Side-chain swaps in a minibinder against a Prochlorococcus TIGR03792 family protein

Target, a TIGR03792 family protein from Prochlorococcus: MNNYPGETVIEELRLKVPADAKIAWLNAEKEIWEPWLSSKEGYLGRQLFWDKEKEEALILVNWKSKKLWKSIPMSDVNVIQEKFEDNVKTALNVSENPFELIYEGELDKQR

Starting binder, 80 residues: QTVEDRFREFAERNGLSEEYFDRNERRISREVWRRIRKERARRRKDNGKEHLSEAEEQEIVEEVLEEVEAELERELAAQQ

A model of the two together, with the target as the first chain:
Amino acid sequence: MNNYPGETVIEELRLKVPADAKIAWLNAEKEIWEPWLSSKEGYLGRQLFWDKEKEEALILVNWKSKKLWKSIPMSDVNVIQEKFEDNVKTALNVSENPFELIYEGELDKQR
Amino acid sequence: QTVEDRFREFAERNGLSEEYFDRNERRISREVWRRIRKERARRRKDNGKEHLSEAEEQEIVEEVLEEVEAELERELAAQQ
């Protein structure tokens, strides 16, 4: 991962992820989101965290630049999100995606 | 007509700046699509359908957009 102060931007995502659905969440992130993200220019990797007290996930996505991140059409993002939701609904045998997006942020990397 | 086009039209109609559009477009798009996906799933389940027609898909999109735009208008009015 490159440390380029002033250019690198972090996409911050916080989700509700119940303990009994954590494995399904993690599997879907690895199977659906990761291959797609890895194909994107500017994607530098990401870290996934799970807070056991709050039962929330934190995802920090490293982008080489804001321009590269924001150039990705939201229509493409929504297509991949639908695939993610289908994966988790099947794995959990539920009719709706249980993982509510609580917050999304844009962080300037300091180091 | 895309969700982005509708939000741009909304911003223009309400005299909102390009900065407002740039700060909010992605957040609003995510919320619009989240509601579309939820409503699509609900209708498939309620009607026992694997797929919805193009007309039904368009109806969902329009209903969600109208709902979100009304919410945004109320928020803007409250800032007055």

The site lay mainly on a helical stretch of the target, running from Lys70 and the loop residue Ile72 past Met74 and Asn78 to Glu82 and Glu85, with Glu104 on a strand nearby. The binder met it with its second helix. Binder Arg26, Ser29 and Arg30 gathered around target Met74, binder Trp33 rested on target Asn78, and binder Arg37 and Arg40 formed salt bridges with target Glu85 and Glu82, respectively.

All structures and binding outcomes here were computed, not measured. Each mutant was compared with the parent sequence, meaning the best design up to that point.

1. The sequence containing R37K was predicted to bind the target more loosely. Binder Arg37 had hydrogen-bonded to target Asn78, lain against Glu82 and Glu85, and formed a salt bridge with Glu85. With lysine, no reliable complex emerged. Lysine keeps the charge, so the longer reach and forked hydrogen-bonding tip of arginine probably mattered. The swap was dropped.

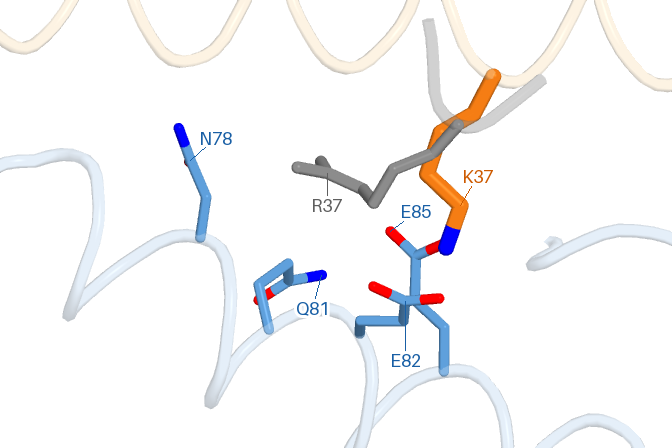
R37K near target Asn78, Gln81, Glu82 and Glu85, with the old side chain in gray, the new one in orange and the target's residues in blue. Here and below, any dashes link polar atoms that lie close in one sampled model; a bond that most other predictions lack is treated as absent in the text.

2. The binder was changed by R37H, and the predicted result was impaired binding. Again the model could not place the binder with confidence. Histidine is shorter than arginine and mostly neutral, so it was presumably ill equipped to link target Asn78 and Glu85. Arg37 stayed.

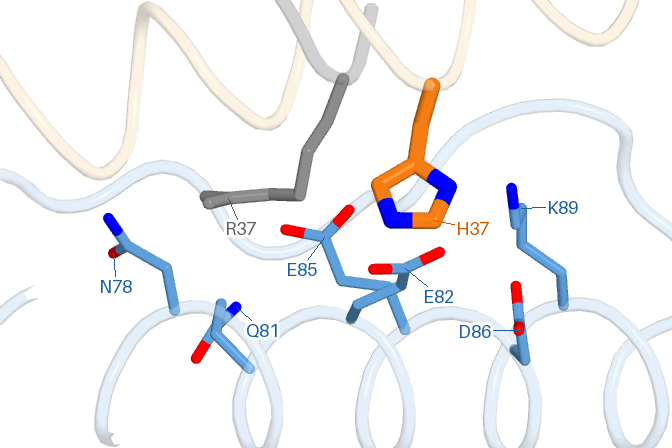
R37H with target Asn78, Gln81, Glu82, Glu85, Asp86 and Lys89.

3. With R27H engineered into the binder, the target was predicted to find it much the same partner. Either side chain only grazed target Glu104. Next door, binder Arg26 traded its hydrogen bond to the backbone of target Ile72 for salt bridges with Glu11 and Glu104, to no net benefit. The parent sequence was retained.

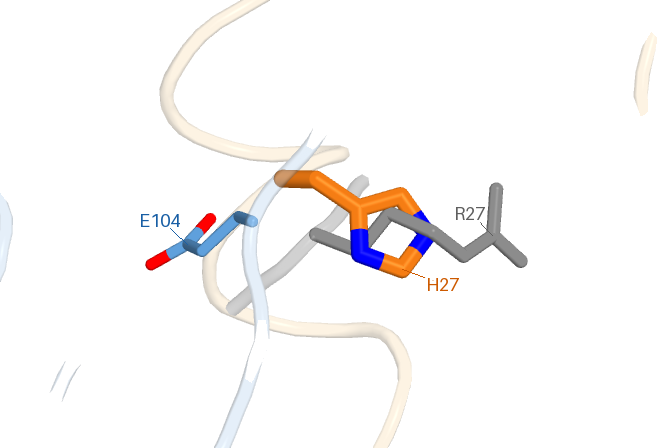
R27H beside target Glu104.

4. Under W33Y, the computed affinity moved sharply upward. Binder Trp33 had leaned only on target Asn78, whereas tyrosine settled against Met74 and Ser75 as well. Binder Arg26 also gained a hydrogen bond to the backbone of target Lys70. The smaller ring seemed to fit the helical surface better than the bulky indole, perhaps letting its neighbors seat more closely. This mutant became the parent sequence.

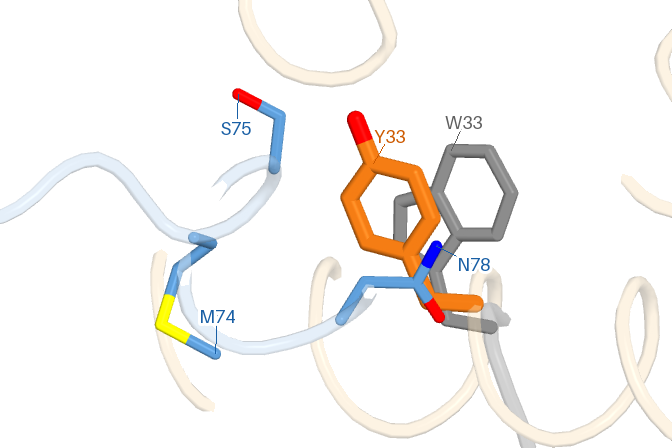
W33Y with target Met74, Ser75 and Asn78.

5. K45R made predicted binding essentially no different. Binder position 45, toward the end of the second helix, only brushed the target's loop residue Ser95 with either side chain. Exchanging one long cation for another at the rim evidently offered little, and Lys45 remained.

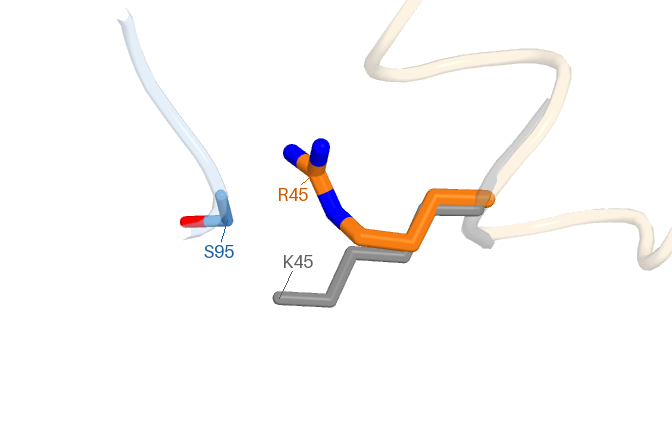
K45R beside target Ser95.

6. Bearing the Y33M swap, the binder was predicted to bind far less strongly. Methionine kept the contact with target Asn78 but lost Met74 and Ser75, and the binder shifted. Binder Arg26 and Arg37 gave up their hydrogen bonds to target Lys70 and Asn78, and binder Arg30 came off target Met74. New hydrogen bonds from binder Asp22 and Ser29 did not compensate. A flexible chain apparently could not brace the interface as the flat ring had, so Tyr33 was kept.

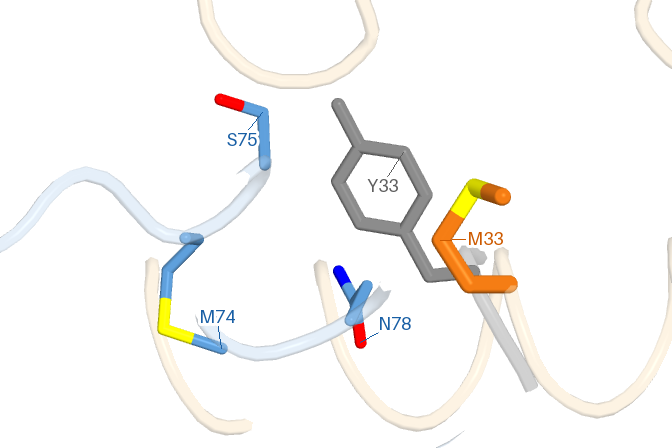
Y33M with target Met74, Ser75 and Asn78.

7. The sequence containing K38R was predicted to bind about as tightly as the parent sequence. Although target Glu96 offered an opposite charge, neither lysine nor arginine at binder position 38 did more than skim this loop residue. No salt bridge formed, and the swap was not adopted.

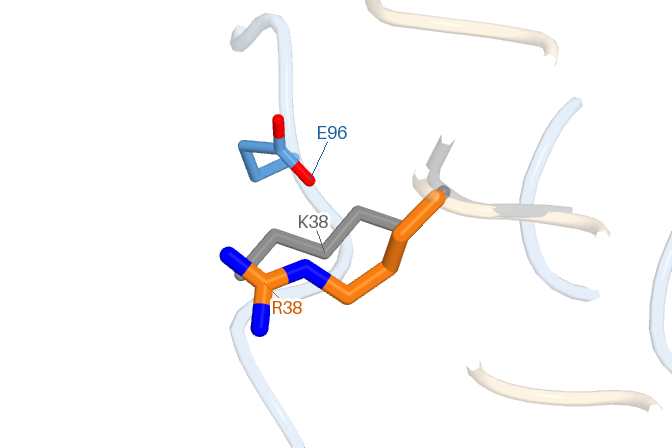
K38R beside target Glu96.

8. The binder was changed by R26L, and modelled binding suffered. Binder Arg26 had rested against target Lys70 and Met74 and hydrogen-bonded to the backbone at Lys70 and Ile72. Leucine held on to Met74 alone. It removed the close approach of two positive charges, but losing the hold around Lys70 probably cost more. Arg26 stayed.

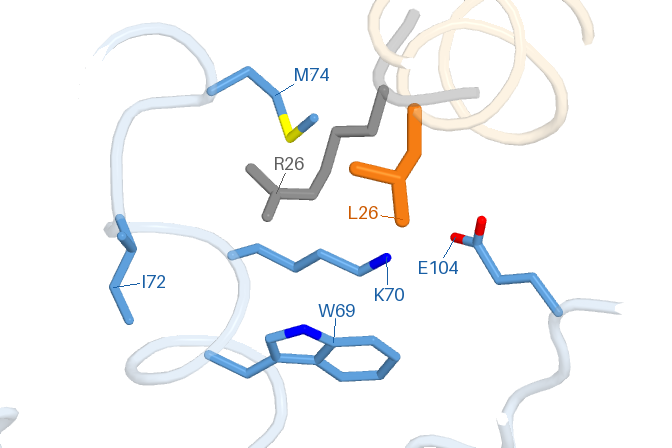
R26L with target Trp69, Lys70, Ile72, Met74 and Glu104.

9. Given R37A, the target was expected to find the binder a much looser partner. Alanine made no lasting contact, forfeiting the hydrogen bond to target Asn78, the salt bridge to Glu85 and the packing along Gln81 and Glu82. Farther away, binder Arg26 lost its bond to the target Lys70 backbone and touched Trp69, while binder Asp22 picked up a backbone hydrogen bond with target Lys70. These adjustments seemed a poor substitute for the long arginine, and the mutant was discarded.

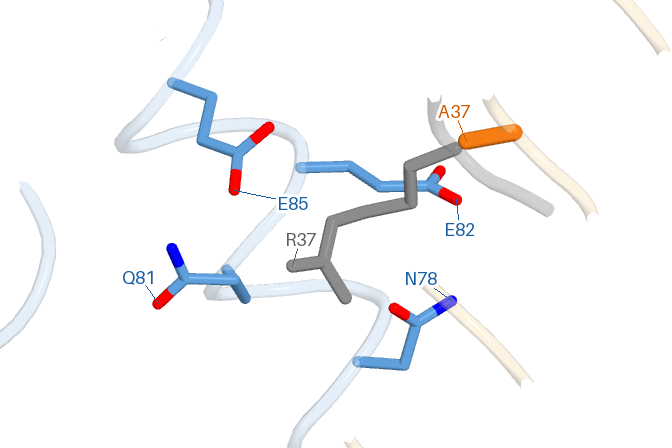
R37A with target Asn78, Gln81, Glu82 and Glu85.

10. Under R30L, the predicted affinity hardly moved. Binder Arg30 had lain against target Met74 and formed a salt bridge with Glu104. Leucine gave up that bridge and, in a shifted pose, nestled against Met74, Val77, Asn78 and Gln81. Binder Arg26 left target Lys70, while binder Glu4 reached target Met74 and binder Asp22 paired with target Lys66, though close to the like charge of Glu106. The new packing and ion pair may have balanced the losses. The parent sequence stood.

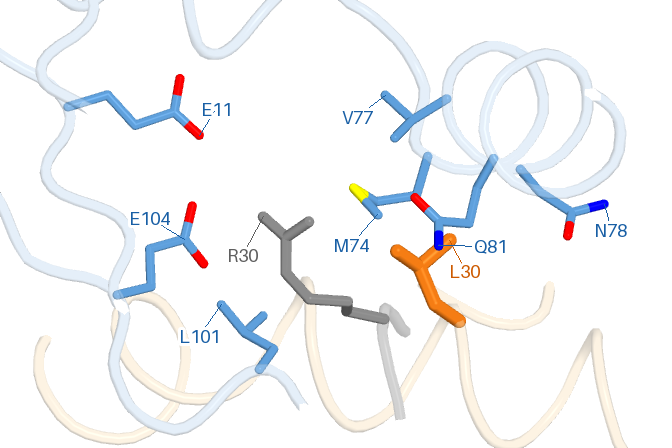
R30L with target Glu11, Met74, Val77, Asn78, Gln81, Leu101 and Glu104.

11. R26Q made no appreciable difference to computed binding. Glutamine still lay against target Lys70 and Met74 and hydrogen-bonded to Lys70, although the bond to Ile72 was gone. Set beside leucine, this suggested that keeping contact with target Lys70 mattered more than carrying a positive charge. The swap was not carried forward.

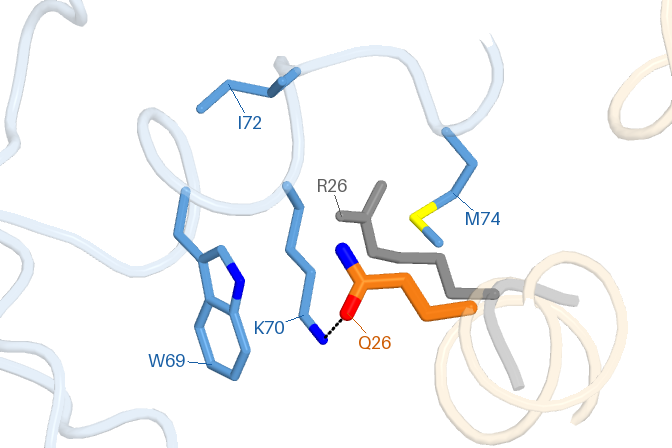
R26Q with target Trp69, Lys70, Ile72 and Met74.

12. Bearing R30Q, the binder was predicted to hold the target much less strongly. Glutamine lost target Met74 and Glu104 and rested only on Gln81. As with leucine, the binder shifted, its Arg26 left target Lys70, and its Asp22 paired with target Lys66 near Glu106. Binder Arg23 added a hydrogen bond to target Tyr103. The likely difference was that glutamine surrendered the salt bridge without supplying leucine's hydrophobic contact with target Met74 and Val77. Arg30 was retained.

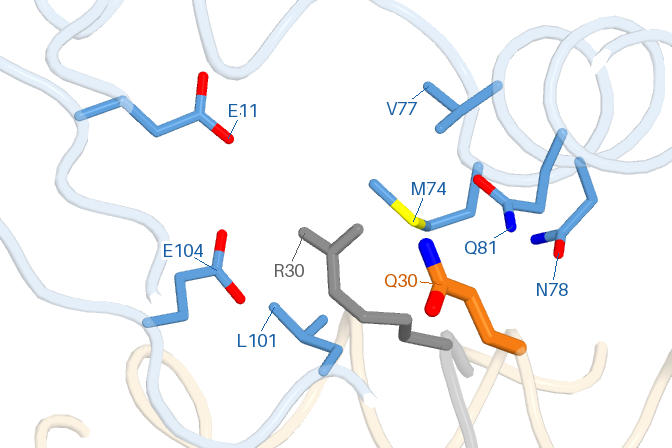
R30Q with target Glu11, Met74, Val77, Asn78, Gln81, Leu101 and Glu104.

13. The sequence containing R37H, this time alongside Tyr33, was predicted to bind far more loosely. As before, no trustworthy arrangement of the complex was found. The better fit at binder position 33 evidently could not cover for the loss of arginine's bonds to target Asn78 and Glu85. The swap was rejected again.

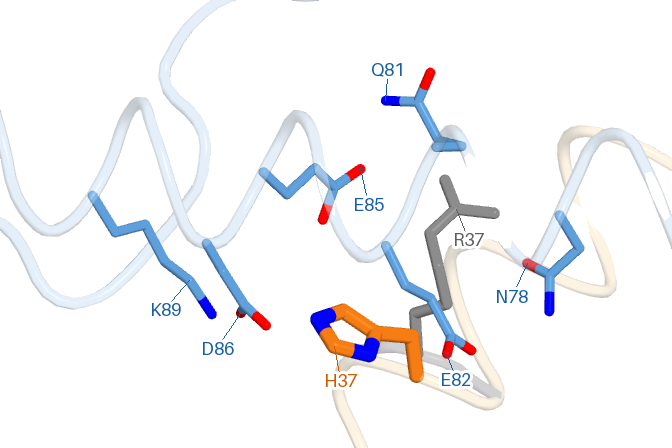
R37H in the Tyr33 binder, with target Asn78, Gln81, Glu82, Glu85, Asp86 and Lys89.

14. The binder was changed by Y33L, and what followed was a predicted weakening. Leucine touched target Met74 and Asn78 but missed Ser75. It cost less than methionine, which had lost Met74 too, so the results at this position appeared to follow how fully the side chain covered that patch. Tyr33 remained.

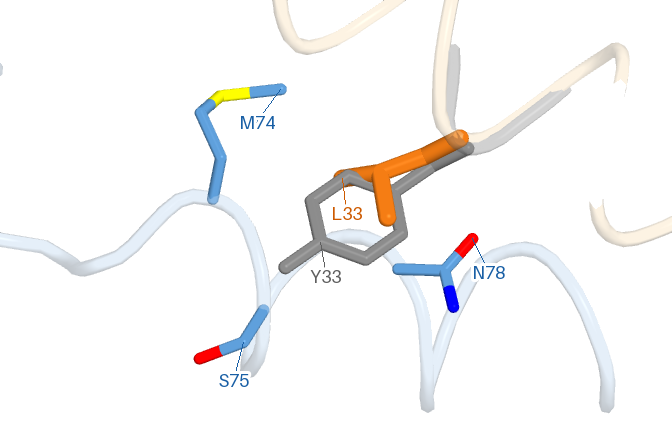
Y33L with target Met74, Ser75 and Asn78.

15. With R37M built in, the target was predicted to find the binder a far looser partner. The complex could not be modelled reliably. Methionine mimics arginine's greasy stem but has neither its charge nor its hydrogen-bond donors. Together with lysine, histidine and alanine, it suggested that length and the guanidinium tip were both needed opposite target Asn78 and Glu85. Arg37 was kept.

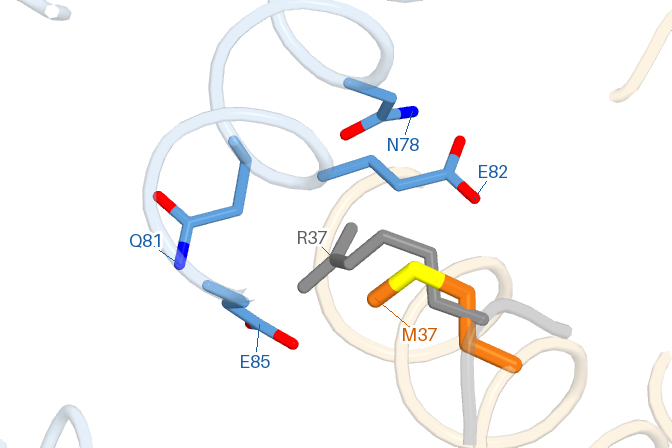
R37M with target Asn78, Gln81, Glu82 and Glu85.

16. Under R26E, the predicted affinity moved steeply downward. No dependable pose was obtained, so there were no new contacts to explain the drop. Glutamate might have been expected to pair with target Lys70, but it cannot donate hydrogen bonds to backbone carbonyls, and it may have been repelled by target Glu11 and Glu104. Since similarly sized glutamine had been tolerated, the negative charge was the likely problem. The mutant was set aside.

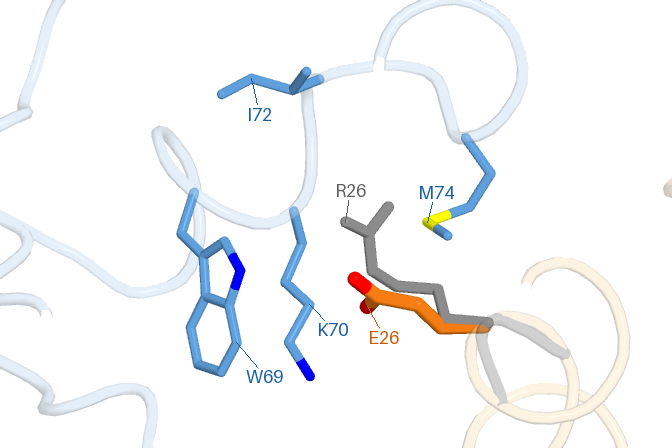
R26E, laid onto the pose of the parent sequence, with target Trp69, Lys70, Ile72 and Met74.

17. R30K left modelled binding about the same. Lysine reproduced both the packing against target Met74 and the salt bridge with Glu104, and binder Lys45 came to rest on target Ser95. Unlike binder position 37, this one seemed content with either long cation. With nothing clearly gained, Arg30 stayed.

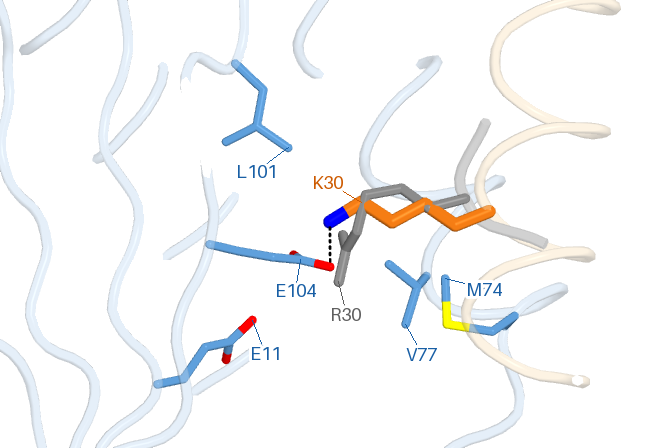
R30K with target Glu11, Met74, Val77, Leu101 and Glu104.

18. Bearing the A41D swap, the binder was predicted to bind more strongly. Binder Ala41 had scarcely reached target Lys89, whereas aspartate formed a salt bridge with it. The new carboxylate also sat close to target Glu85, but the attraction apparently outweighed that repulsion, perhaps helped by binder Arg37 already pairing with that glutamate. This mutant, W33Y/A41D, became the parent sequence.

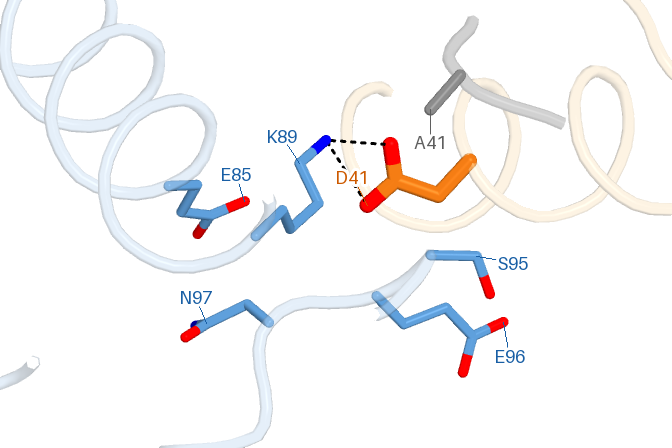
A41D with target Glu85, Lys89, Ser95, Glu96 and Asn97.

19. The sequence containing R26W was predicted to bind with roughly unchanged tightness. Tryptophan lost the hydrogen bonds to the target backbone but spread over Trp69, Lys70 and Met74, and binder Asp41 gained a contact with target Glu96. Broader packing and the removal of a positive charge beside target Lys70 may have offset the missing bonds. Like glutamine, and unlike leucine, tryptophan stayed in touch with that lysine. The swap was not adopted.

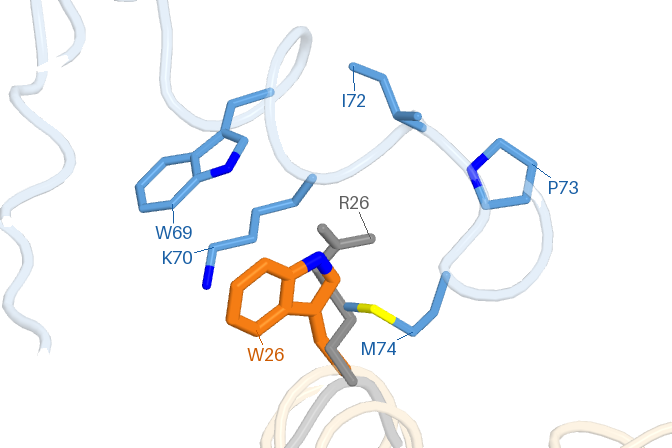
R26W with target Trp69, Lys70, Ile72, Pro73 and Met74.

The best design overall was W33Y/A41D. Its interface was modelled with confidence, and it was predicted to bind far more strongly than the starting binder.

Final sequence: QTVEDRFREFAERNGLSEEYFDRNERRISREVYRRIRKERDRRRKDNGKEHLSEAEEQEIVEEVLEEVEAELERELAAQQ

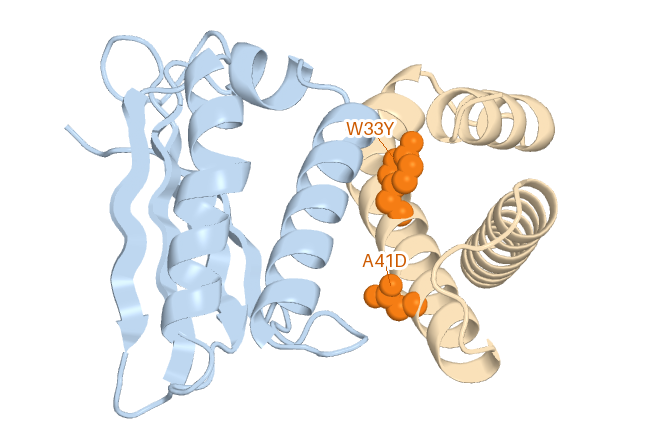
The whole final complex, with the target in pale blue, the binder in pale orange and the side chains that differ from the start, Tyr33 and Asp41, as orange spheres.

For this target, the predictions favored an interface carried by binder positions 26, 30, 33 and 37 on one face of a helix, extended by position 41. Position 37 was the strictest, calling for arginine to join target Asn78 and Glu85. Position 33 did best with tyrosine lying across target Met74, Ser75 and Asn78, and worse with tryptophan, leucine or methionine. At position 41, aspartate was favored over alanine, pairing with target Lys89.

Binder position 26 accepted arginine, glutamine or tryptophan, all of which reached both target Lys70 and Met74. Position 30 accepted arginine or lysine paired with target Glu104, or leucine in a shifted pose, and all of these kept contact with target Met74. Binder Ser29 on target Met74 and binder Arg40 paired with target Glu82 also contributed contacts but were never varied. The swaps tried at the binder's rim positions 27, 38 and 45 changed little. The predictions argued most strongly against replacing binder Arg37, and against glutamate at position 26, glutamine at position 30 and methionine at position 33.